# A nanobody against an archaeal cupin

The surface covered by this nanobody was a patch of strands and loops on a cupin from a Thermoproteota archaeon, where hydrophobic side chains lay among charged ones and exposed backbone.

Target sequence: MPKRLVEKPWGREFLIVDEPEYAAKILEMREGKPTSLHFHPLKKETLYVVSGRLRVETSERDYELSPGDEVTIEPGTEHRIVPLEDSQVLEVSTQPKDDTVRVSDPYRRAKVEKVA

Starting nanobody: QVKLEESGGGLVQAGGSLRLSCAASGSTISTYNMGWFRQAPGKEREFVADIQRSEDRTYYADSVKGRFTIYRDNYKNTVYLQMNSLKPEDTAVYYCNANDPDTEEMYWGQGTQVTVSS

Co-folded model of the target and the binder:
């Protein structure tokens, strides 16, 4: 039973586990709609691909993930998730589950004023 | 939409202090994660400090821990960066940032120059 649903520019995020020590989310991600480039100062997370296909870009290296693949993102590692298809991703993590620091926003450019 | 205006930059000798201000308008800062980034010439923009809307949790880049303090005044709709024990390596344009953690939208100020002379 989802505890919280959040609409995101890249899809939807369902919080399904929220225990004091750990959390889990389902990420429904739309093809071609990347997340922001961001990092977590404290949260360690593992992304597991349930369906679809995605690229995880990190400061250390890039990963291409298919169903059944996983990647673990250590605290402090800048990363971005790029869905190559509509995808469902299980995210499991330590707490705090909401310590995101965003570095860039791929959608912000549509709001930039073109003035000389 | 929130608009951000930084101030308080300038020239300072190594070991000195400055306080940067980021005044917000158009929206209250209490709904955003607020932060400071900096960019030195020829380098990529780098994270400096962040204050989360939840519980005012703060995070700092390792290079500034113990020297810089981020805080906000929701009444004045302003975020501050107190910079102590400044080093020449801190020379950069400092940018204020607001991030809505729900929509992931980011808003940036125009920046304020900080120059630290040896």
């Amino acid at each position: 039973m989802p505890k919280r649903l959040v609409e995101k520019p890249w899809g939807r995020e369902f919080l399904i586990v929220d225990e004091p020590e750990y959390a889990a989310k389902i990420l429904e991600m739309r093809e071609g709609k990347p997340t922001s480039l961001h990092f977590h100062p404290l949260k360690k997370e593992t992304l597991y691909v349930v369906s679809g296909r995605l690229r995880v870009e990190t400061s250390e290296r890039d990963y291409e993930l298919s169903p059944g693949d996983e990647v673990t993102i250590e605290p402090g590692t800048e990363h971005r998730i790029v869905p190559l298809e509509d995808s469902q991703v299980l995210e499991v993590s330590t707490q705090p589950k909401d310590d995101t620091v965003r570095v860039s926003d791929p959608y912000r450019r549509a709001k930039v004023e073109k003035v000389a | 939409q929130v608009k951000l205006e930084e101030s308080g930059g300038g020239l300072v000798q190594a070991g000195g202090s400055l306080r940067l201000s980021c005044a917000a308008s158009g929206s209250t800062i209490s709904t955003y994660n607020m932060g400071w980034f900096r960019q030195a010439p020829g380098k990529e923009r780098e994270f400096v400090a962040d204050i989360q809307r939840s519980e005012d949790r703060t995070y700092y880049a390792d290079s500034v821990k113990g020297r810089f303090t981020i805080y906000r005044d929701n009444y004045k709709n302003t975020v501050y960066l107190q910079m102590n024990s400044l080093k020449p390596e801190d020379t950069a344009v400092y940018y204020c940032n607001a991030n809505d953690p729900d929509t992931e939208e980011m808003y940036w100020g125009q920046g304020t120059q900080v120059t630290v002379s040896s």

The structures and binding effects all came from prediction, so they are plausible guesses rather than measurements. Numbering is sequential along each chain and follows no antibody scheme.

Through the patch ran the target's V101–S104 strand, preceded by a loop carrying D98, D99 and T100. Around it lay the target's K8, P9 and W10 on one stretch of chain, and F39, P41 and L42 on another. Every swap was made in the nanobody, on the running best.

## 1. N99H and E105D

In the binder's CDR3, N99 lay against target R102 and hydrogen-bonded to it, while E105 only grazed target D105. Predicted affinity decreased sharply, and the starting design remained the running best. The mutant had no reliable binding pose, so neither swap could be singled out.

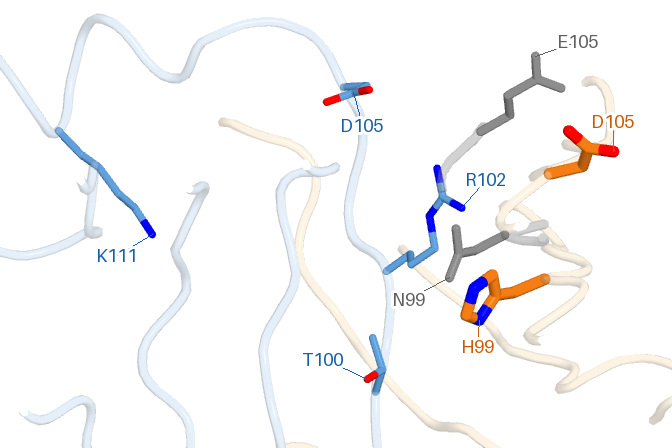
N99H and E105D near target T100, R102, D105 and K111, with old side chains in gray, new ones in orange and target residues in blue. The close-ups each come from a single predicted structure, whose polar contacts are dashed; the discussion ignores those that don't recur across predictions.

## 2. R53P and M106A

R53 in CDR2 had no lasting contact, whereas M106 in CDR3 lay along the target from R102 to D105. This mutant came out far behind in the prediction and could not be placed with confidence. Alanine probably gave up useful packing, though proline could also have distorted CDR2.

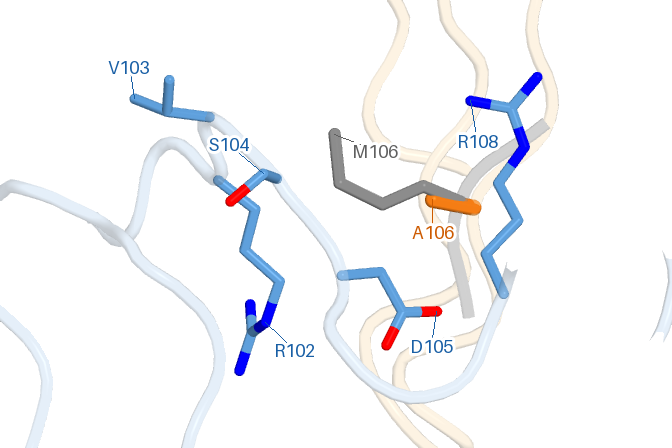
M106A, laid onto the earlier design's pose, beside target R102–D105 and R108.

## 3. Q52G and Y107I

Q52 in CDR2 hydrogen-bonded to the backbone of target T100; Y107 in CDR3 had no regular partner. The modelled interaction got weaker. Neither new residue held a contact, and the pose shifted. Binder N33 found the backbone of target D98 and T100, and binder R53 formed a salt bridge with that D98, but binder Y59 left target L42 and D99. Removing the glutamine may have cost an anchor, although the two swaps were not separated.

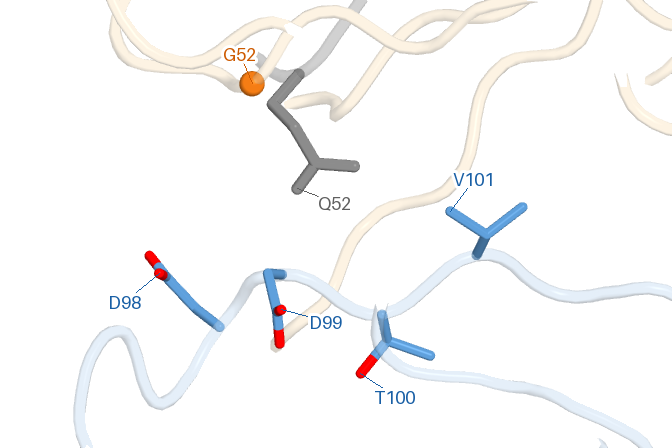
Q52G beside target D98, D99, T100 and V101.

## 4. M106V

The binder's M106, which rested on target R102, V103, S104 and D105, was changed alone. Predicted affinity increased, and this mutant became the running best. Valine kept the packing against R102–S104, and its backbone hydrogen-bonded to target D105. Elsewhere, binder F37 gained contact with target F39 and V101, and binder N97 bonded to the backbone of target R102. A shorter, less flexible side chain plausibly let the nanobody settle closer to the strand.

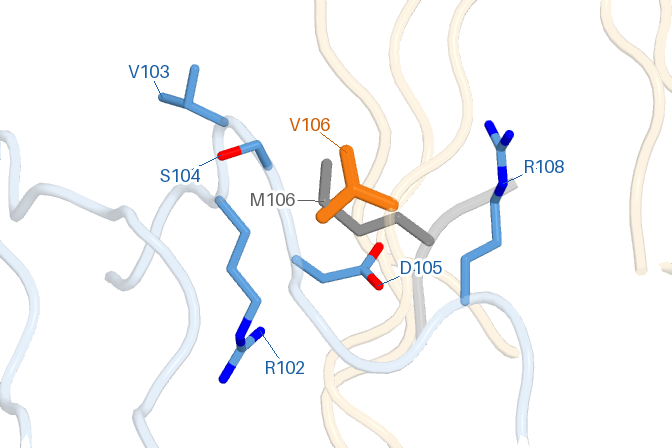
M106V beside target R102–D105 and R108.

## 5. R57K and N99H

R57 in CDR2 hydrogen-bonded to the backbone of target D98, and binder N99 engaged target R102. The prediction put this mutant far behind, with no dependable pose. Lysine keeps the charge but lacks arginine's reach and its several hydrogen-bond donors. That may have mattered, but the pair left the cause open.

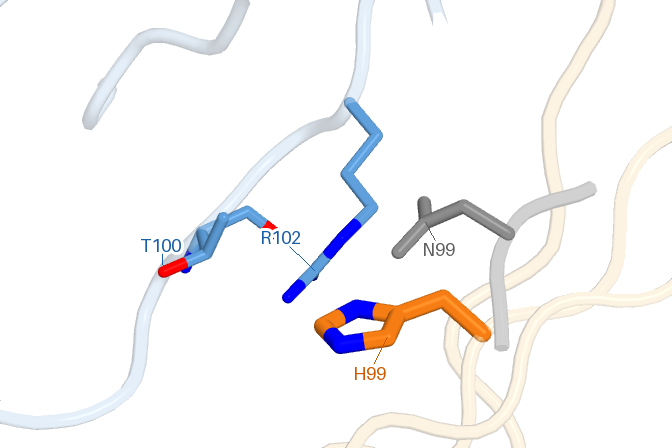
N99H near target T100 and R102.

## 6. D50T and P101L

D50 in CDR2 sat against target V101, and P101 in CDR3 bonded through its backbone to target K8. The modelled interaction became much weaker. Threonine still touched V101, and the leucine backbone bonded to both K8 and target R102. However, binder Q52 and R57 lost their bonds to the target's T100 and D98 backbone, and binder V106 came off target V103. Either swap might have disturbed the wider fit, by loosening CDR3 or by shifting CDR2.

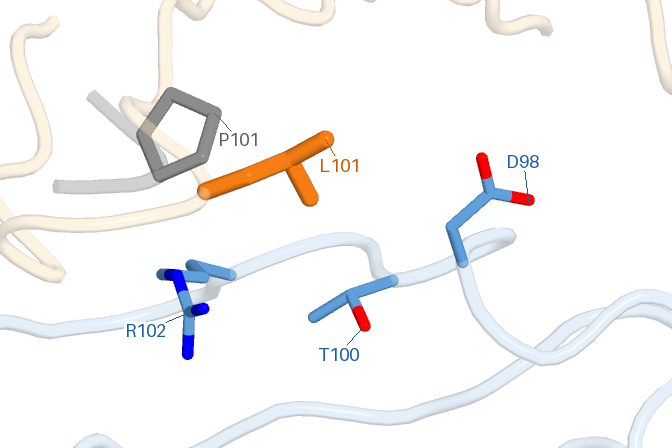
P101L with target D98, T100 and R102.

## 7. D50I and N99Q

These swaps replaced the binder's aspartate on target V101 and its asparagine on target R102. Predicted affinity decreased. Isoleucine kept the V101 contact, and glutamine lay on R102 and bonded to its backbone, while binder N97 lost its own bond there. Binder Q52 moved from the backbone of target T100 to that of D98, and binder R57 traded its backbone bond for a salt bridge with that aspartate. The larger side chains seem to have displaced a better arrangement.

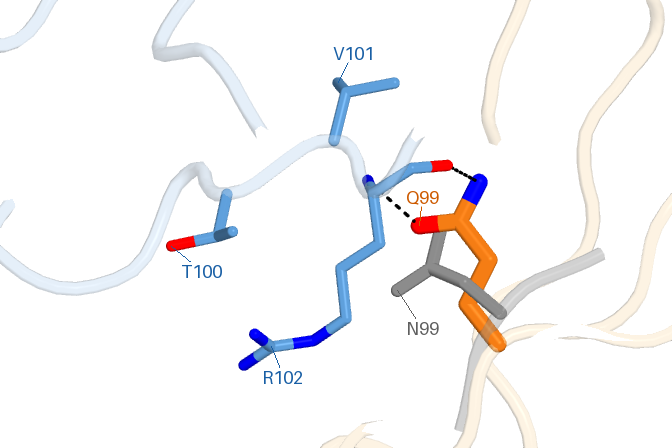
N99Q beside target T100, V101 and R102.

## 8. D102K

D102 in CDR3 only brushed target E7, K8 and P9. Reversing its charge left predicted affinity essentially unchanged, and the M106V design stayed the running best. Lysine was just as loosely engaged, which suggested that this side chain faced mostly solvent.

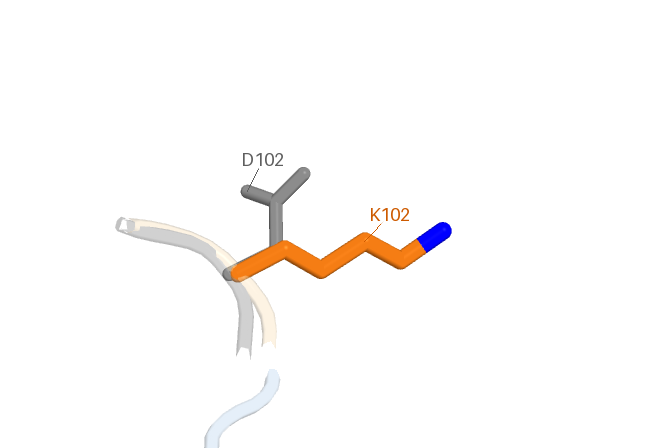
D102K, with no target residue close enough to be drawn.

## 9. S54E and N99H

S54 in CDR2 made no consistent contact, and binder N99 still leaned on and bonded to target R102. The mutant came out ahead in the prediction, and both swaps joined M106V in the running best. Histidine preserved the R102 contacts and added packing on target V101, while the glutamate found no partner.

A ring that can also hydrogen-bond may suit this spot between a valine and an arginine. Yet N99H had also been in mutants 1 and 5, so any benefit apparently depended on its company, and an indirect contribution from S54E could not be excluded.

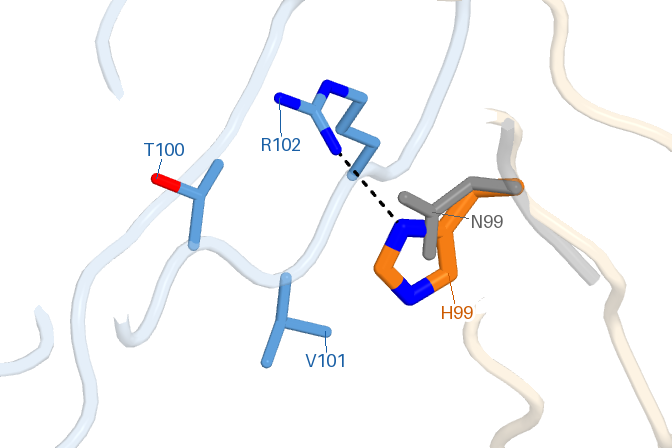
N99H beside target T100, V101 and R102.

## 10. D102K and E105D

Both CDR3 residues were peripheral, D102 skimming target E7–P9 and E105 skimming target D105. Predicted affinity fell steeply, and no trustworthy pose emerged. Such light contacts did not explain the loss, particularly as D102K alone had been neutral in the previous background.

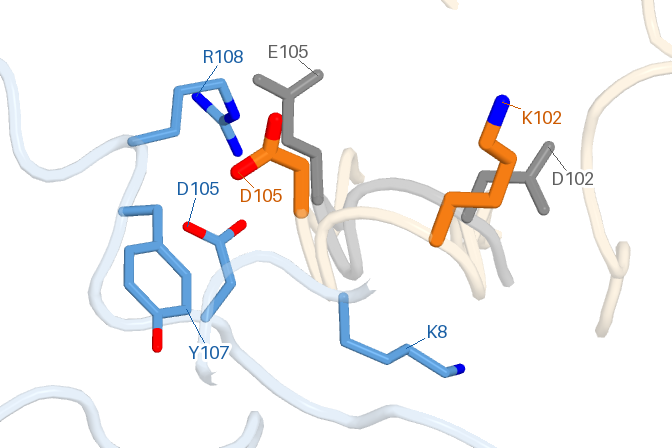
D102K and E105D, laid onto the earlier design's pose, with target K8, D105, Y107 and R108.

## 11. N97I and D100Y

In CDR3, N97 hydrogen-bonded to the backbone of target R102, which D100 only just reached. The modelled interaction got far weaker, leaving the nanobody's position uncertain. Isoleucine has no side-chain group to make that bond, a likely cost, though the bulky tyrosine may have contributed.

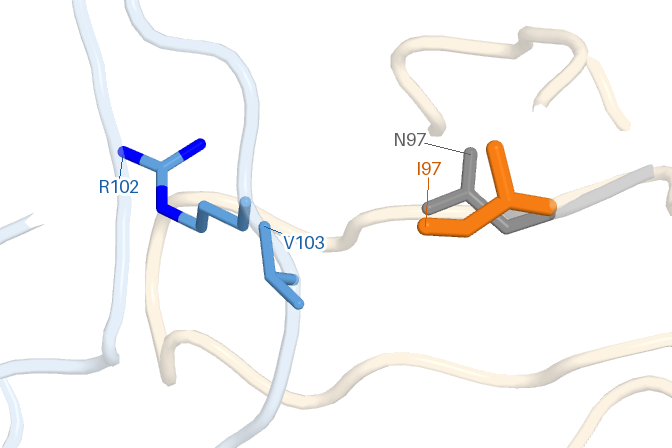
N97I, laid onto the earlier design's pose, beside target R102 and V103.

## 12. H99K

Binder H99 rested on target V101 and R102 and bonded to the arginine. With lysine there, the design fell far behind in the prediction and had no convincing pose. A positive charge beside R102 was probably unwelcome; asparagine, glutamine and largely neutral histidine had all been able to hydrogen-bond to that residue.

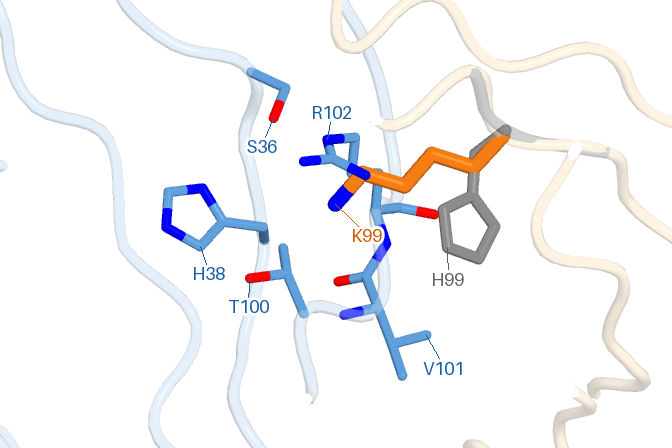
H99K, laid onto the earlier design's pose, among target S36, H38, T100, V101 and R102.

## 13. V106I

Binder V106 fitted against target R102–S104, its backbone bonding to target D105 and R108. Adding one carbon brought a large decrease in predicted affinity, and the pose was no longer well defined. Since the longer methionine had been accommodated earlier, size alone was an unlikely cause. Perhaps the branched isoleucine could not bend away as methionine can.

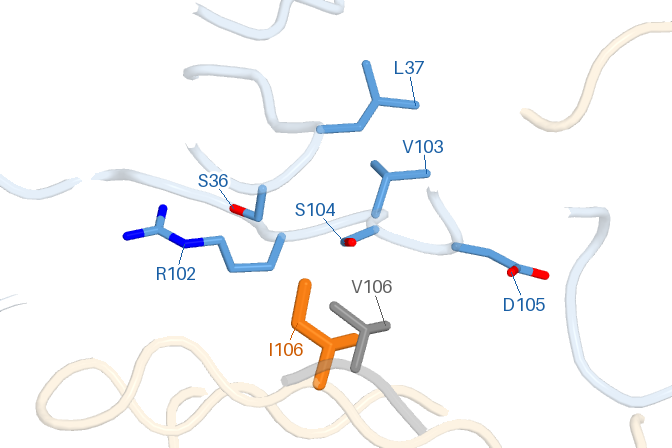
V106I among target S36, L37 and R102–D105.

## 14. Y59F

Y59 in CDR2 lay across target P41, L42 and D99. Without its hydroxyl, the modelled interaction was much weaker and no pose was credible. The contacts, all of them packing, did not account for this, although the hydroxyl may have suited the polar surroundings of that aspartate.

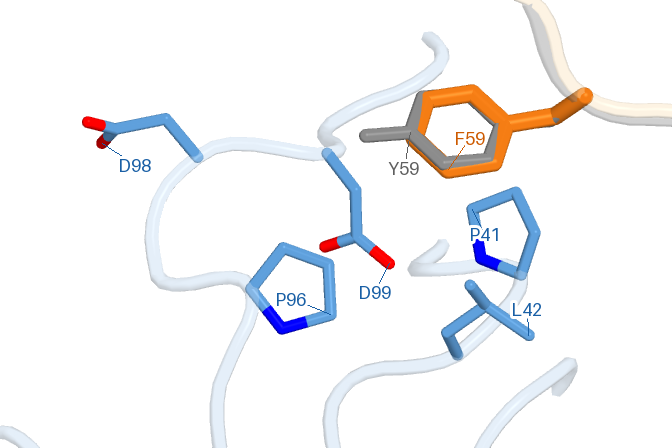
Y59F, laid onto the earlier design's pose, near target P41, L42, P96, D98 and D99.

## 15. D50V

Binder D50, lying against target V101, was swapped alone this time. The mutant finished far behind in the prediction, without a settled pose. Matching valine to valine therefore did not help. Threonine, isoleucine and valine are all uncharged and branched near the backbone, and all appeared in losing mutants, so aspartate's charge or shape may have supported the local structure.

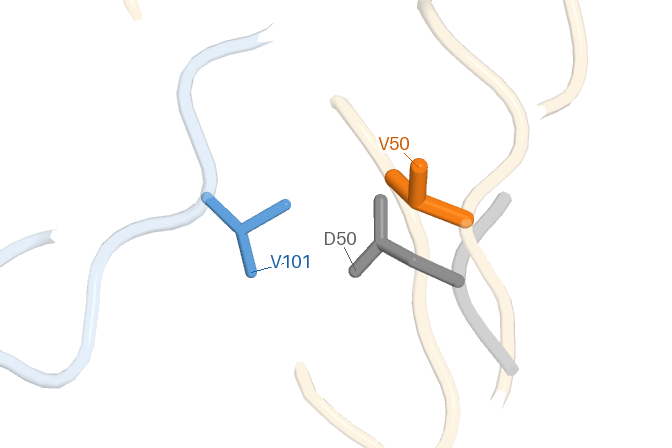
D50V beside target V101.

## 16. N33G and E105D

N33 in CDR1 made glancing contact with target T100 and R102, as binder E105 did with target D105. The modelled interaction got stronger, and both swaps were carried forward. Glycine held no contact, and the new aspartate sat near the like-charged target D105. Binder Q52 gained packing on target D99, while binder F47 left target V101 and binder E104 left target P9.

Removing the asparagine may have made room beside the target's loop, but the contacts offered no clear explanation. E105D had also been in mutants 1 and 10, and neither swap could be credited alone.

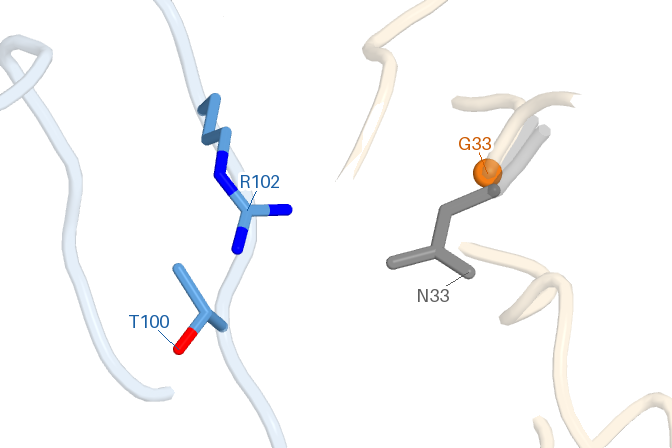
N33G near target T100 and R102.

## The overall best and what this target wants

The best design was mutant 16, carrying N33G, S54E, H99, D105 and V106 as the products of five swaps: N33G, S54E, N99H, E105D and M106V. It came out far ahead of the start in the prediction, with a confidently modelled interface.

Final nanobody: QVKLEESGGGLVQAGGSLRLSCAASGSTISTYGMGWFRQAPGKEREFVADIQREEDRTYYADSVKGRFTIYRDNYKNTVYLQMNSLKPEDTAVYYCNAHDPDTEDVYWGQGTQVTVSS

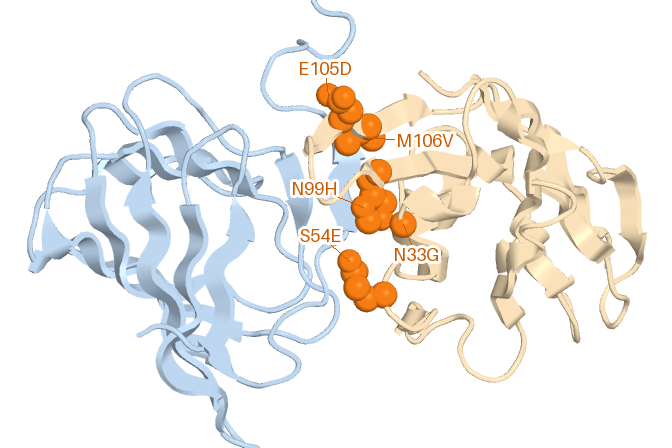
The whole final complex, with the target in pale blue, the binder in pale orange and side chains that differ from the start as orange spheres.

The predictions favored a binder that gripped the target's V101–S104 strand with both packing and hydrogen bonds. Compact valine at binder position 106 was the only improvement isolated by a single swap. Asparagine at 97 bonded to the backbone of target R102, and histidine at 99, in the right company, covered target V101 and R102. Framework aromatics, never varied, completed the grip: F37 on target F39, V101 and V103, F47 on target F39 and P41, and W108 on target V103.

Around the target's D98–T100 loop, the predictions favored keeping binder Q52 and R57 for backbone hydrogen bonds, tyrosine at 59 over target P41, L42 and D99, and aspartate at 50 beside target V101. At the edges, binder R45 formed a salt bridge with target E78, the P101 backbone bonded to target K8, and E104 bonded to target W10 and S36.

The clearest things to avoid in the predictions were lysine at binder position 99, isoleucine at 106, phenylalanine at 59 and valine at 50. Even conservative swaps could be costly, and N99H and E105D each appeared in both winning and losing mutants, so they are best judged together with the swaps that accompany them.